Engineer: The target is cytidine deaminase from the Terrabacteria group, perhaps one domain of it, and the binder is a nanobody. Both chains are numbered sequentially, so these aren't standard antibody numbers.

Target sequence: MTQLSDTELLQAARDAATRAYAPYSSFPVGAALVSADGTLYTGCNVENAAYGEAICAERNAVTTMIAAGSPPRLSAVAVVGLKAAPCWPCGACRQVLREFHCERVIVEDPDGNPVSLAFDDLLPNSFGPDALEGK

Starting nanobody: QVQLQESGGGLVQAGGSLRLSCAASGTTISNRIVGWYRQAPGKEREFVATIGIRGGTFYADSVKGRFTISRDNAKNTVYLQMNSLKPEDTAVYYCAVDTMFSRYFDYWGQGTQVTVSS

Backbone model:
């Protein structure tokens, strides 16, 4: 059984980002996730003129995993934005990943090297207006 | 407005130590990922360290074992303790905070100069 390295996961996410539909932000994002059974799935962001209809790369990858019949549990997700690094999941994507018990998140530094945190390190200590930005 | 202010930089001899601070206003950092980055003259900005919401950390290989990132949520501040400094650590150091609303933006400080002489 071969476990993909963080670098290999980031490369898969980078490859997926090249297929993104991001005409409004010009910020293609890709994601590569590993389900609990070790299977790799990828996704990319798919934007929409009505911004509430946009689908983030992580959600796209999760829906691909589920549609393929995978068990509904993640172990890790790697995320690559082609215009900036690091590219951490947004709050909405963190909720999606939480639903499927994601354990670890991997992103790139500006030089393309892996940076990772346990998924719990992306979760706010409380959920409320302050967790969503001080507006 | 969200503002980040770095401080604690300065001139230090090789082998010395400095502690940088990044004080945030206009937002609370307790629910944010915070990172330190640096940029030497004529070079691209590079990653130094990051700290997650629950205290997990990750360091660039070039600083592992010498630098420690920490946070004090009561003071809305993140620190970078820099030990065993080398001339190669000379740079402007910036802190950055993620935004949960959009991955397209990070908030960045103005930077603080660290100069390590041999």
């Amino acid at each position: 059984m071969t476990q993909l390295s963080d670098t290999e996961l980031l490369q898969a996410a980078r490859d997926a980002a090249t297929r993104a539909y991001a005409p409004y932000s010009s910020f293609p994002v890709g994601a590569a996730l590993v389900s609990a059974d070790g299977t790799l799935y990828t996704g990319c962001n798919v934007e929409n003129a009505a911004y509430g209809e946009a689908i983030c790369a992580e959600r796209n990858a999760v829906t691909t995993m589920i549609a393929a019949g995978s068990p509904p549990r993640l172990s890790a997700v790697a995320v690559v934005g082609l215009k900036a690094a690091p590219c951490w999941p947004c709050g909405a994507c963190r909720q999606v990943l939480r639903e499927f018990h994601c354990e670890r998140v991997i992103v790139e530094d500006p030089d393309g090297n892996p940076v990772s945190l346990a998924f719990d390190d992306l979760l706010p200590n409380s959920f409320g207006p302050d967790a969503l930005e001080g507006k | 407005q969200v503002q980040l202010q770095e401080s604690g930089g300065g001139l230090v001899q090789a082998g010395g130590s400095l502690r940088l601070s990044c004080a945030a206003s206009g937002t609370t950092i307790s629910n944010r990922i915070v990172g330190w980055y640096r940029q030497a003259p004529g070079k691209e900005r590079e990653f130094v360290a990051t700290i997650g919401i629950r205290g997990g950390t990750f360091y660039a290989d070039s600083v592992k074992g010498r630098f420690t990132i920490s946070r004090d949520n009561a003071k809305n501040t993140v620190y970078l303790q820099m030990n065993s400094l080398k001339p190669e650590d000379t740079a402007v150091y910036y802190c950055a905070v993620d935004t949960m609303f959009s991955r397209y933006f990070d908030y960045w400080g103005q930077g603080t100069q660290v100069t390590v002489s041999s």

How does the starting design sit?

Analyst: All three CDRs touch the target. In CDR1, Ile33 rests against the target's Trp88, Leu117 and Leu122. In CDR2, Ile53 and Arg54 cover the stretch from Asp120 to Pro124. In CDR3, Asp98 pairs with the target's Arg94 and Arg103 with its Glu58, both as salt bridges. Framework residues Tyr37 and Phe47 add contacts at the edge. Keep in mind that the structures and the verdicts on binding are all computed; no experiment stands behind them.

Engineer: Take I53L in CDR2. Does it improve binding to the target?

Analyst: In the parent, Ile53 lies on the target's Asp121, Leu122, Leu123 and Pro124, with backbone hydrogen bonds to Asp121. No, the mutation is predicted to be roughly neutral, so the parent keeps Ile53. Leu53 covers the same four residues, though one hydrogen bond to Asp121 goes, as does Asn31's to Asn125. Leucine is about as large and greasy as isoleucine, which probably explains the small effect.

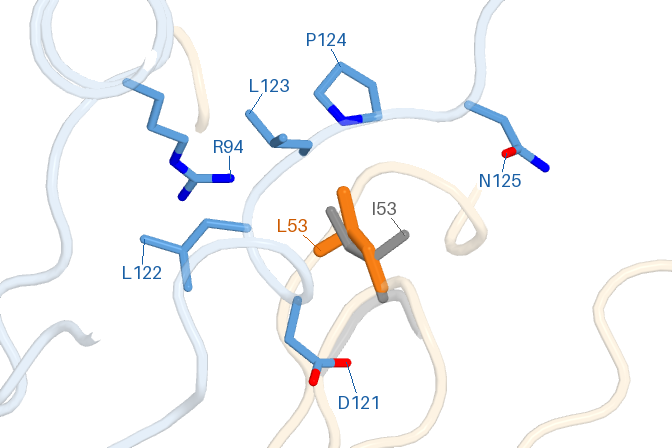
Close-up of I53L, old side chain gray and new one orange, with the target's Arg94, Asp121, Leu122, Leu123, Pro124 and Asn125 in blue. Each close-up shows one of several predicted models, with close polar atoms joined by dashes; the description keeps to bonds found in a majority of the models.

Engineer: Now I33P in CDR1. Suppose I claim this variant is a better binder than the parent. Agree or disagree?

Analyst: Ile33 fills a greasy spot formed by the target's Trp88, Leu117 and Leu122. Disagree; it is predicted to bind far worse, and the parent stands. The model no longer finds a placement it can trust, so there are no new contacts to read. Proline is smaller and stiffens the backbone, which may be what this loop can't absorb.

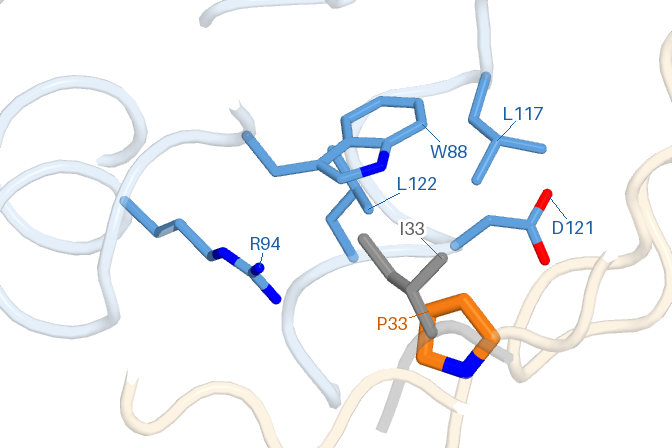
Close-up of I33P with the target's Trp88, Arg94, Leu117, Asp121 and Leu122.

Engineer: Next, N31I + I33L + F101K. Would these leave the binder holding the target any differently from the parent?

Analyst: Asn31 touches the target's Pro124 and its side chain hydrogen-bonds to the backbone of Asn125. Ile33 has the greasy contacts already described, and Phe101 in CDR3 lies on Leu132 and Glu133. Yes, much more weakly, by prediction, so none of the three is kept. The modelled complex loses its definition. Lys101 might even have suited the target's Glu133 by charge, so the contacts don't say which mutation does the harm.

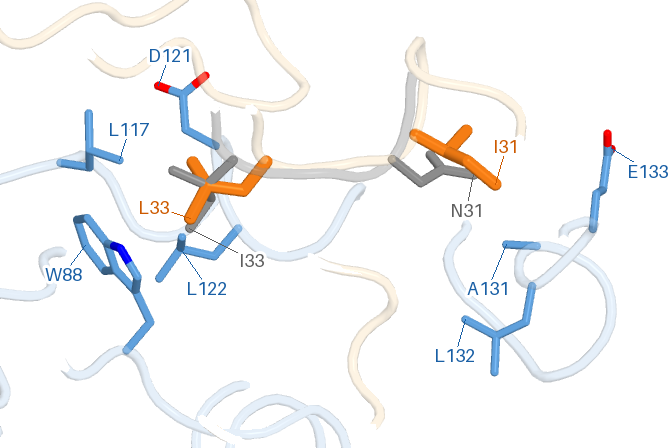
Close-up of N31I and I33L with the target's Trp88, Leu117, Asp121, Leu122, Ala131, Leu132 and Glu133.

Engineer: G56S + R103G, then. True or false: this variant and the parent bind the target about equally?

Analyst: Gly56 makes a backbone hydrogen bond to the target's Asp121. Arg103 lies on Val29 and Cys87 and forms the salt bridge with Glu58. False; the variant is expected to bind far worse, and the parent is unchanged. No dependable pose comes back. Gly103 has no charge to offer Glu58, a likely contributor, but the pair was tried together and Ser56 may share the blame.

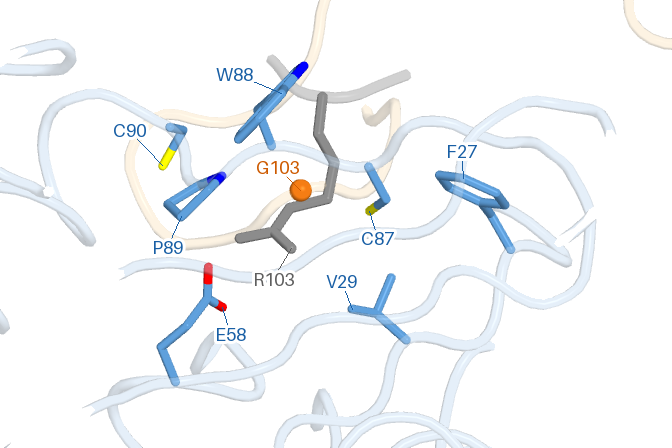
Close-up of R103G with the target's Phe27, Val29, Glu58, Cys87, Trp88, Pro89 and Cys90.

Engineer: What about T99D in CDR3? Should it go into the affinity-maturation round?

Analyst: Thr99 has no lasting contact with the target. Yes; the mutation is predicted to boost binding, and Asp99 joins the parent from here on. Yet Asp99 makes no lasting contact either, so the interface doesn't explain the gain.

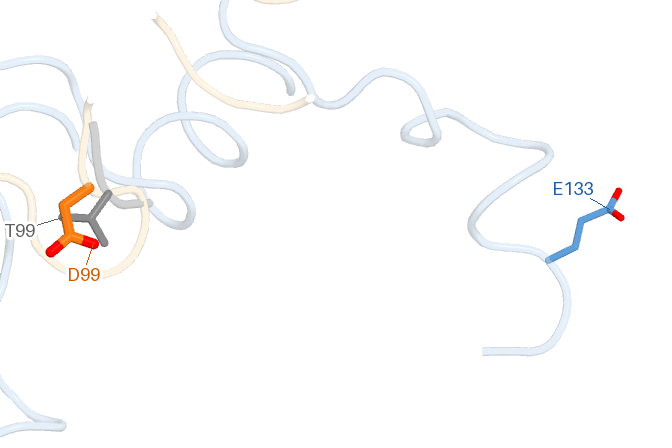
Close-up of T99D with the target's Glu133.

Engineer: Consider S30T + F58L. What is their impact on binding strength?

Analyst: Ser30 only grazes the target's Asn125, while Phe58 in CDR2 lies against Pro114 and Val115. Predicted binding strength decreases, and by a lot, so the parent keeps Ser30 and Phe58. The binder has no reliable position in the model. Both swaps are chemically mild, and the contacts don't account for so large a fall.

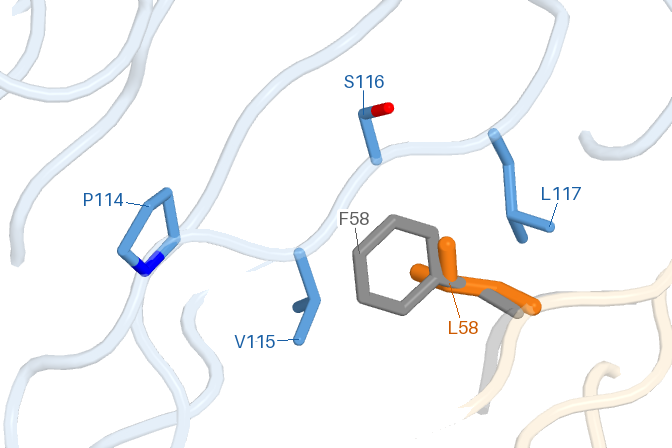
Close-up of F58L with the target's Pro114, Val115, Ser116 and Leu117.

Engineer: And G52H + R54L, both in CDR2? Do they improve binding?

Analyst: Gly52 comes only lightly near the target's Leu117 and Asp121. Arg54 does much more: it lies on Asp120 and Asp121, and its side chain hydrogen-bonds to the backbone of Asp120 and Pro124. No, the pair is predicted to make binding far worse, and the parent is kept. The model can't place the variant with confidence. Leu54 lacks the positive charge that suits two aspartates, which probably hurts, though His52 can't be cleared.

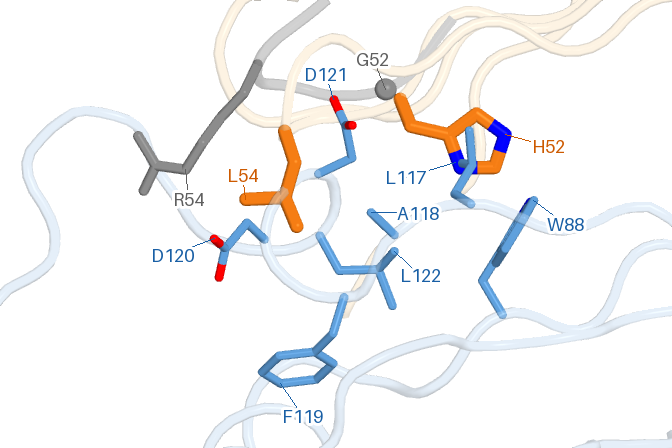
Close-up of G52H and R54L, the variant laid onto the earlier design's pose, with the target's Trp88, Leu117, Ala118, Phe119, Asp120, Asp121 and Leu122.

Engineer: Here's a claim about I53K + M100V: the variant is a better binder than the parent. Agree?

Analyst: Ile53 still covers the target's Asp121 through Pro124, and Met100 in CDR3 shares a backbone-to-backbone hydrogen bond with Gly91. Disagree; the variant is predicted to bind far worse, and neither mutation is carried on. Its position on the target is left unresolved. Lys53 would put a charge beside Leu122, Leu123 and Pro124, a poor match that may outweigh any attraction to Asp121. Val100's part is unknown.

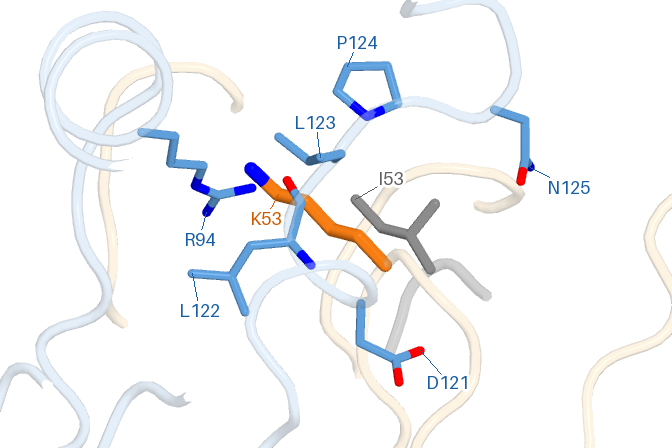
Close-up of I53K, the variant laid onto the earlier design's pose, with the target's Arg94, Asp121, Leu122, Leu123, Pro124 and Asn125.

Engineer: D98T + Y104F changes CDR3 twice. Would the binder hold the target any differently?

Analyst: Asp98 has the salt bridge with the target's Arg94, and Tyr104 lies on Ser25 and Phe27. Yes, more strongly, by prediction, and both mutations enter the parent. Thr98 merely skims Trp88, so the salt bridge is gone. Phe104 now rests on Phe27, Ala84 and Cys87. Nearby, Phe101 takes over the backbone hydrogen bond with Gly91 from Met100, and Ser102 gains one to Arg94. A greasier ring among greasy neighbors may help, but the two mutations aren't separated.

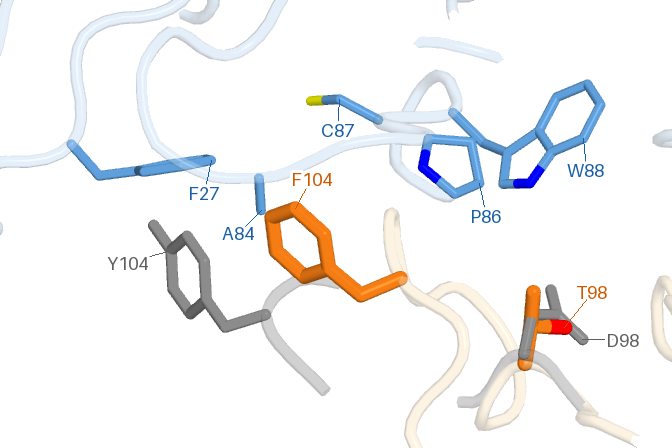
Close-up of D98T and Y104F, the old binder laid onto the new pose, with the target's Phe27, Ala84, Pro86, Cys87 and Trp88.

Engineer: G56Y + F58H + F101L: true or false, it binds about as well as the parent?

Analyst: Gly56 has its backbone hydrogen bond to the target's Asp121. Phe58 covers Pro114, Val115 and Ser116, and Phe101 lies on Gly91 and Ala131. False; the variant is predicted to bind far worse, and the parent stays put. No trustworthy complex emerges. Tyr56 is far bulkier than glycine and may not fit, but with three mutations at once that remains a guess.

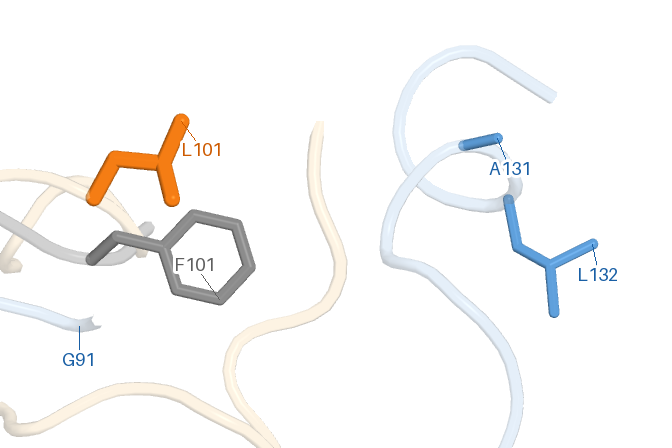
Close-up of F101L with the target's Gly91, Ala131 and Leu132.

Engineer: Should I33K + F101Y go into the affinity-maturation round?

Analyst: Ile33 now touches the target's Trp88 and Leu122, and Phe101 keeps its contacts with Gly91 and Ala131. No; the pair seems to undermine binding badly in the predictions, and the parent keeps both residues. The variant has no settled pose. Lys33 brings a charge to a greasy spot, the likelier problem, since tyrosine is close to phenylalanine in size and shape.

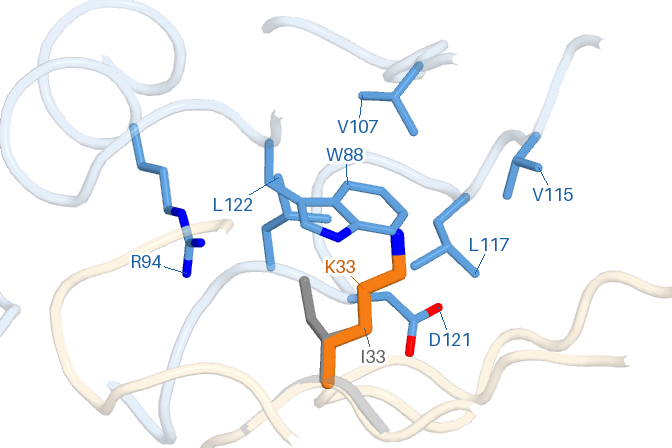
Close-up of I33K, the variant laid onto the earlier design's pose, with the target's Trp88, Arg94, Val107, Val115, Leu117, Asp121 and Leu122.

Engineer: Now F58A + M100E + F101G. How does binding strength respond?

Analyst: Phe58 covers the target's Pro114, Val115 and Ser116, Met100 just reaches Asp130, and Phe101 has Gly91 and Ala131. Predicted binding strength increases, and all three mutations join the parent. Ala58 keeps only light contact with Val115, Ser116 and Leu117, and Glu100 has no lasting one. Gly101 retains the backbone hydrogen bond with Gly91. Framework Glu46 also ends up near the target's Asp111, a like-charge pairing. Contacts shrink overall, so they don't explain the gain.

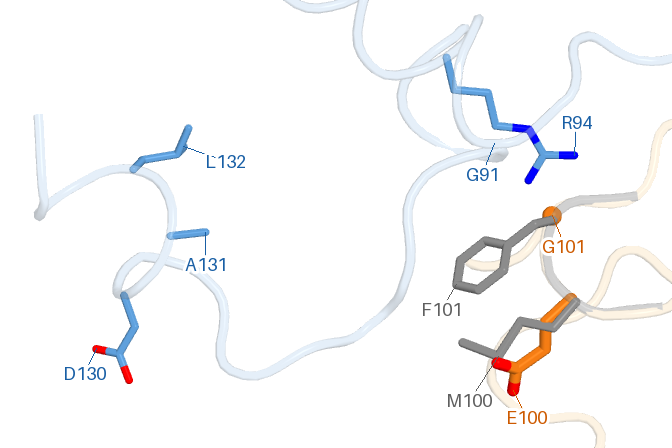
Close-up of M100E and F101G with the target's Gly91, Arg94, Asp130, Ala131 and Leu132.

Engineer: Does R103L, on its own, improve binding?

Analyst: Arg103 holds the salt bridge with the target's Glu58, lies on Cys87, Trp88 and Cys90, and hydrogen-bonds to Trp88's backbone through both its side chain and its own backbone. No, the mutation is predicted to make binding far worse, so Arg103 stays. The model loses the pose. Leucine can be greasy here but can't pair with Glu58, and that lost charge is the likely reason.

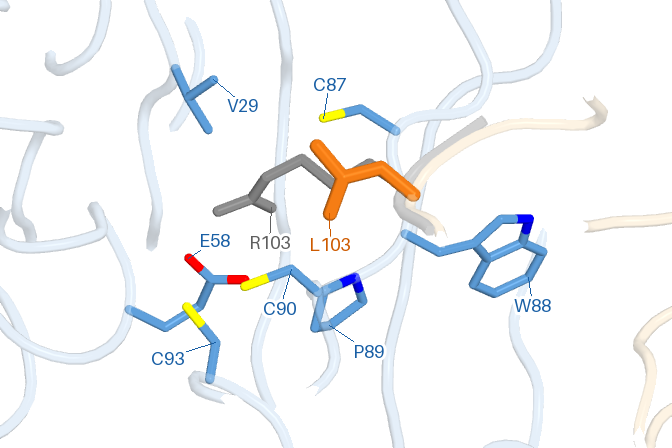
Close-up of R103L with the target's Val29, Glu58, Cys87, Trp88, Pro89, Cys90 and Cys93.

Engineer: Say I claim R54S + G55P gives a better binder than the parent. Agree or disagree?

Analyst: Arg54's side chain hydrogen-bonds to the backbone of the target's Asp120, Leu123 and Pro124, and Gly55 adds a backbone hydrogen bond to Asp121. Disagree; it is predicted to bind worse, and the parent holds. This time the pose survives. Ser54 keeps only the Asp120 part of those side-chain bonds, and Pro55 hardly meets Asp121. In CDR1, Ser30 and Asn31 lose their hydrogen bonds to Asn125. Fewer polar contacts fit the drop, whichever mutation matters more.

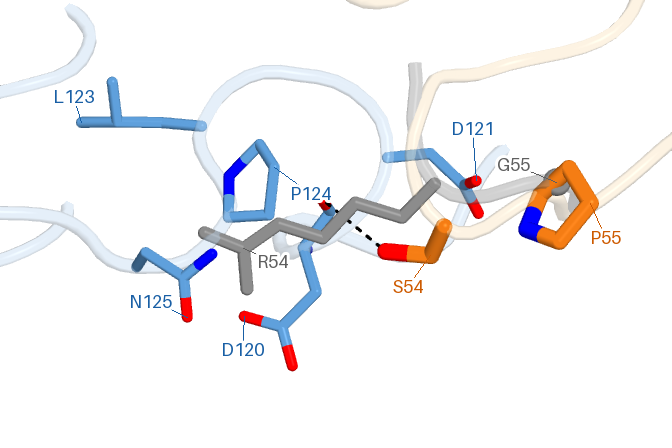
Close-up of R54S and G55P with the target's Asp120, Asp121, Leu123, Pro124 and Asn125.

Engineer: Would I33F + G52A + F105G change how strongly the binder holds the target?

Analyst: Ile33 touches the target's Trp88 and Leu122, Gly52 comes near Leu117 and Asp121, and Phe105 in CDR3 lies on Pro86. Yes, it is predicted to bind much more weakly, and the parent is unchanged. Phe33 actually reaches more of the target, adding Arg94 and Leu117, and Ala52 touches Asp121. Gly105 loses Pro86, while Tyr37 and Thr50 give up contacts too. The losses may matter, but the contacts are too mixed to name a cause.

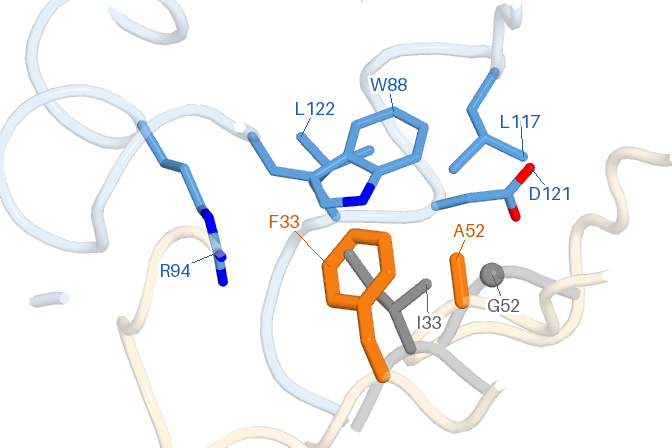
Close-up of I33F and G52A with the target's Trp88, Arg94, Leu117, Asp121 and Leu122.

Engineer: And I53T + R54D + F105R: true or false, about equal to the parent?

Analyst: Ile53 covers the target's Asp121 through Pro124, Arg54 grips the same stretch, and Phe105 lies on Pro86. False; the variant is predicted to bind far worse, and none of it is kept. No firm pose remains. Asp54 would set a negative charge against Asp120 and Asp121, a probable source of trouble, though the other two mutations may add to it.

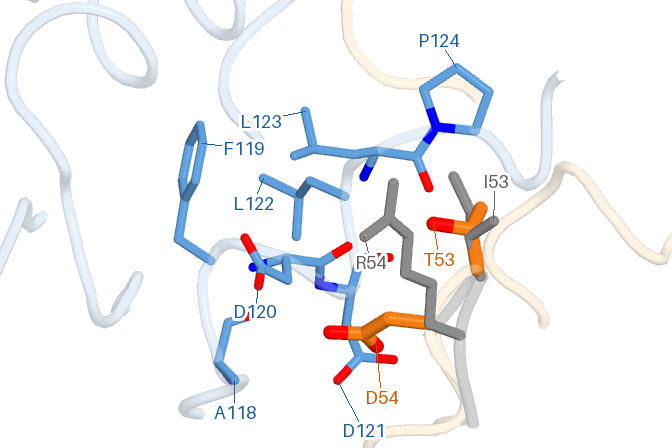
Close-up of I53T and R54D, the variant laid onto the earlier design's pose, with the target's Ala118, Phe119, Asp120, Asp121, Leu122, Leu123 and Pro124.

Engineer: So which design is best overall?

Analyst: The parent as it now stands, carrying F58A, D98T, T99D, M100E, F101G and Y104F. It is predicted to bind far better than the starting design, with a confidently modelled interface.

Final design: QVQLQESGGGLVQAGGSLRLSCAASGTTISNRIVGWYRQAPGKEREFVATIGIRGGTAYADSVKGRFTISRDNAKNTVYLQMNSLKPEDTAVYYCAVTDEGSRFFDYWGQGTQVTVSS

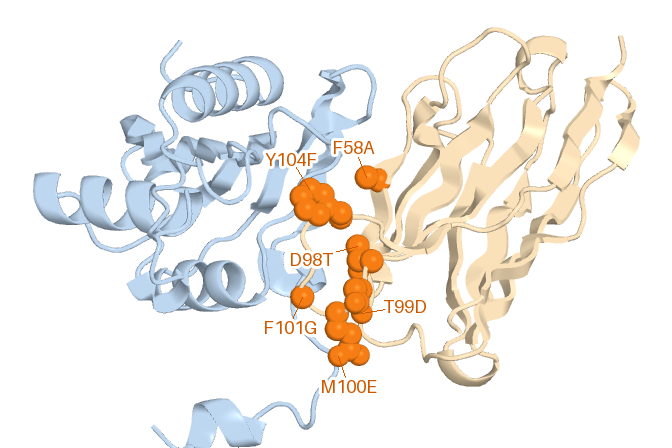
The whole final complex, target pale blue and binder pale orange, with the side chains that differ from the start as orange spheres.

Engineer: What does this target want from a binder?

Analyst: The predictions favor a greasy residue at 33, facing the target's Trp88 and Leu122. Isoleucine is the best seen there: proline fails alone, and leucine, lysine and phenylalanine fail in company. Position 53 also wants a greasy side chain, and leucine does about as well as isoleucine.

Arginine is favored at 54, by the target's Asp120 and Asp121, and at 103, by its Glu58. Only the 103 case is isolated, through R103L. Keeping glycine at 55 and 56 looks prudent, since every set that changes either one loses ground. Phenylalanine suits 104, beside Phe27, Ala84 and Cys87, and probably 105, on Pro86, though both were only tested alongside other mutations.

Big side chains aren't needed everywhere. Alanine at 58 and glycine at 101 both sit in an improved design, and the salt bridge from Asp98 proves dispensable once Y104F comes with its loss. Asp99 helps by itself, for reasons the contacts don't show.

What to avoid, on these predictions, is proline or a charge at 33, a negative charge at 54, and the loss of arginine at 103.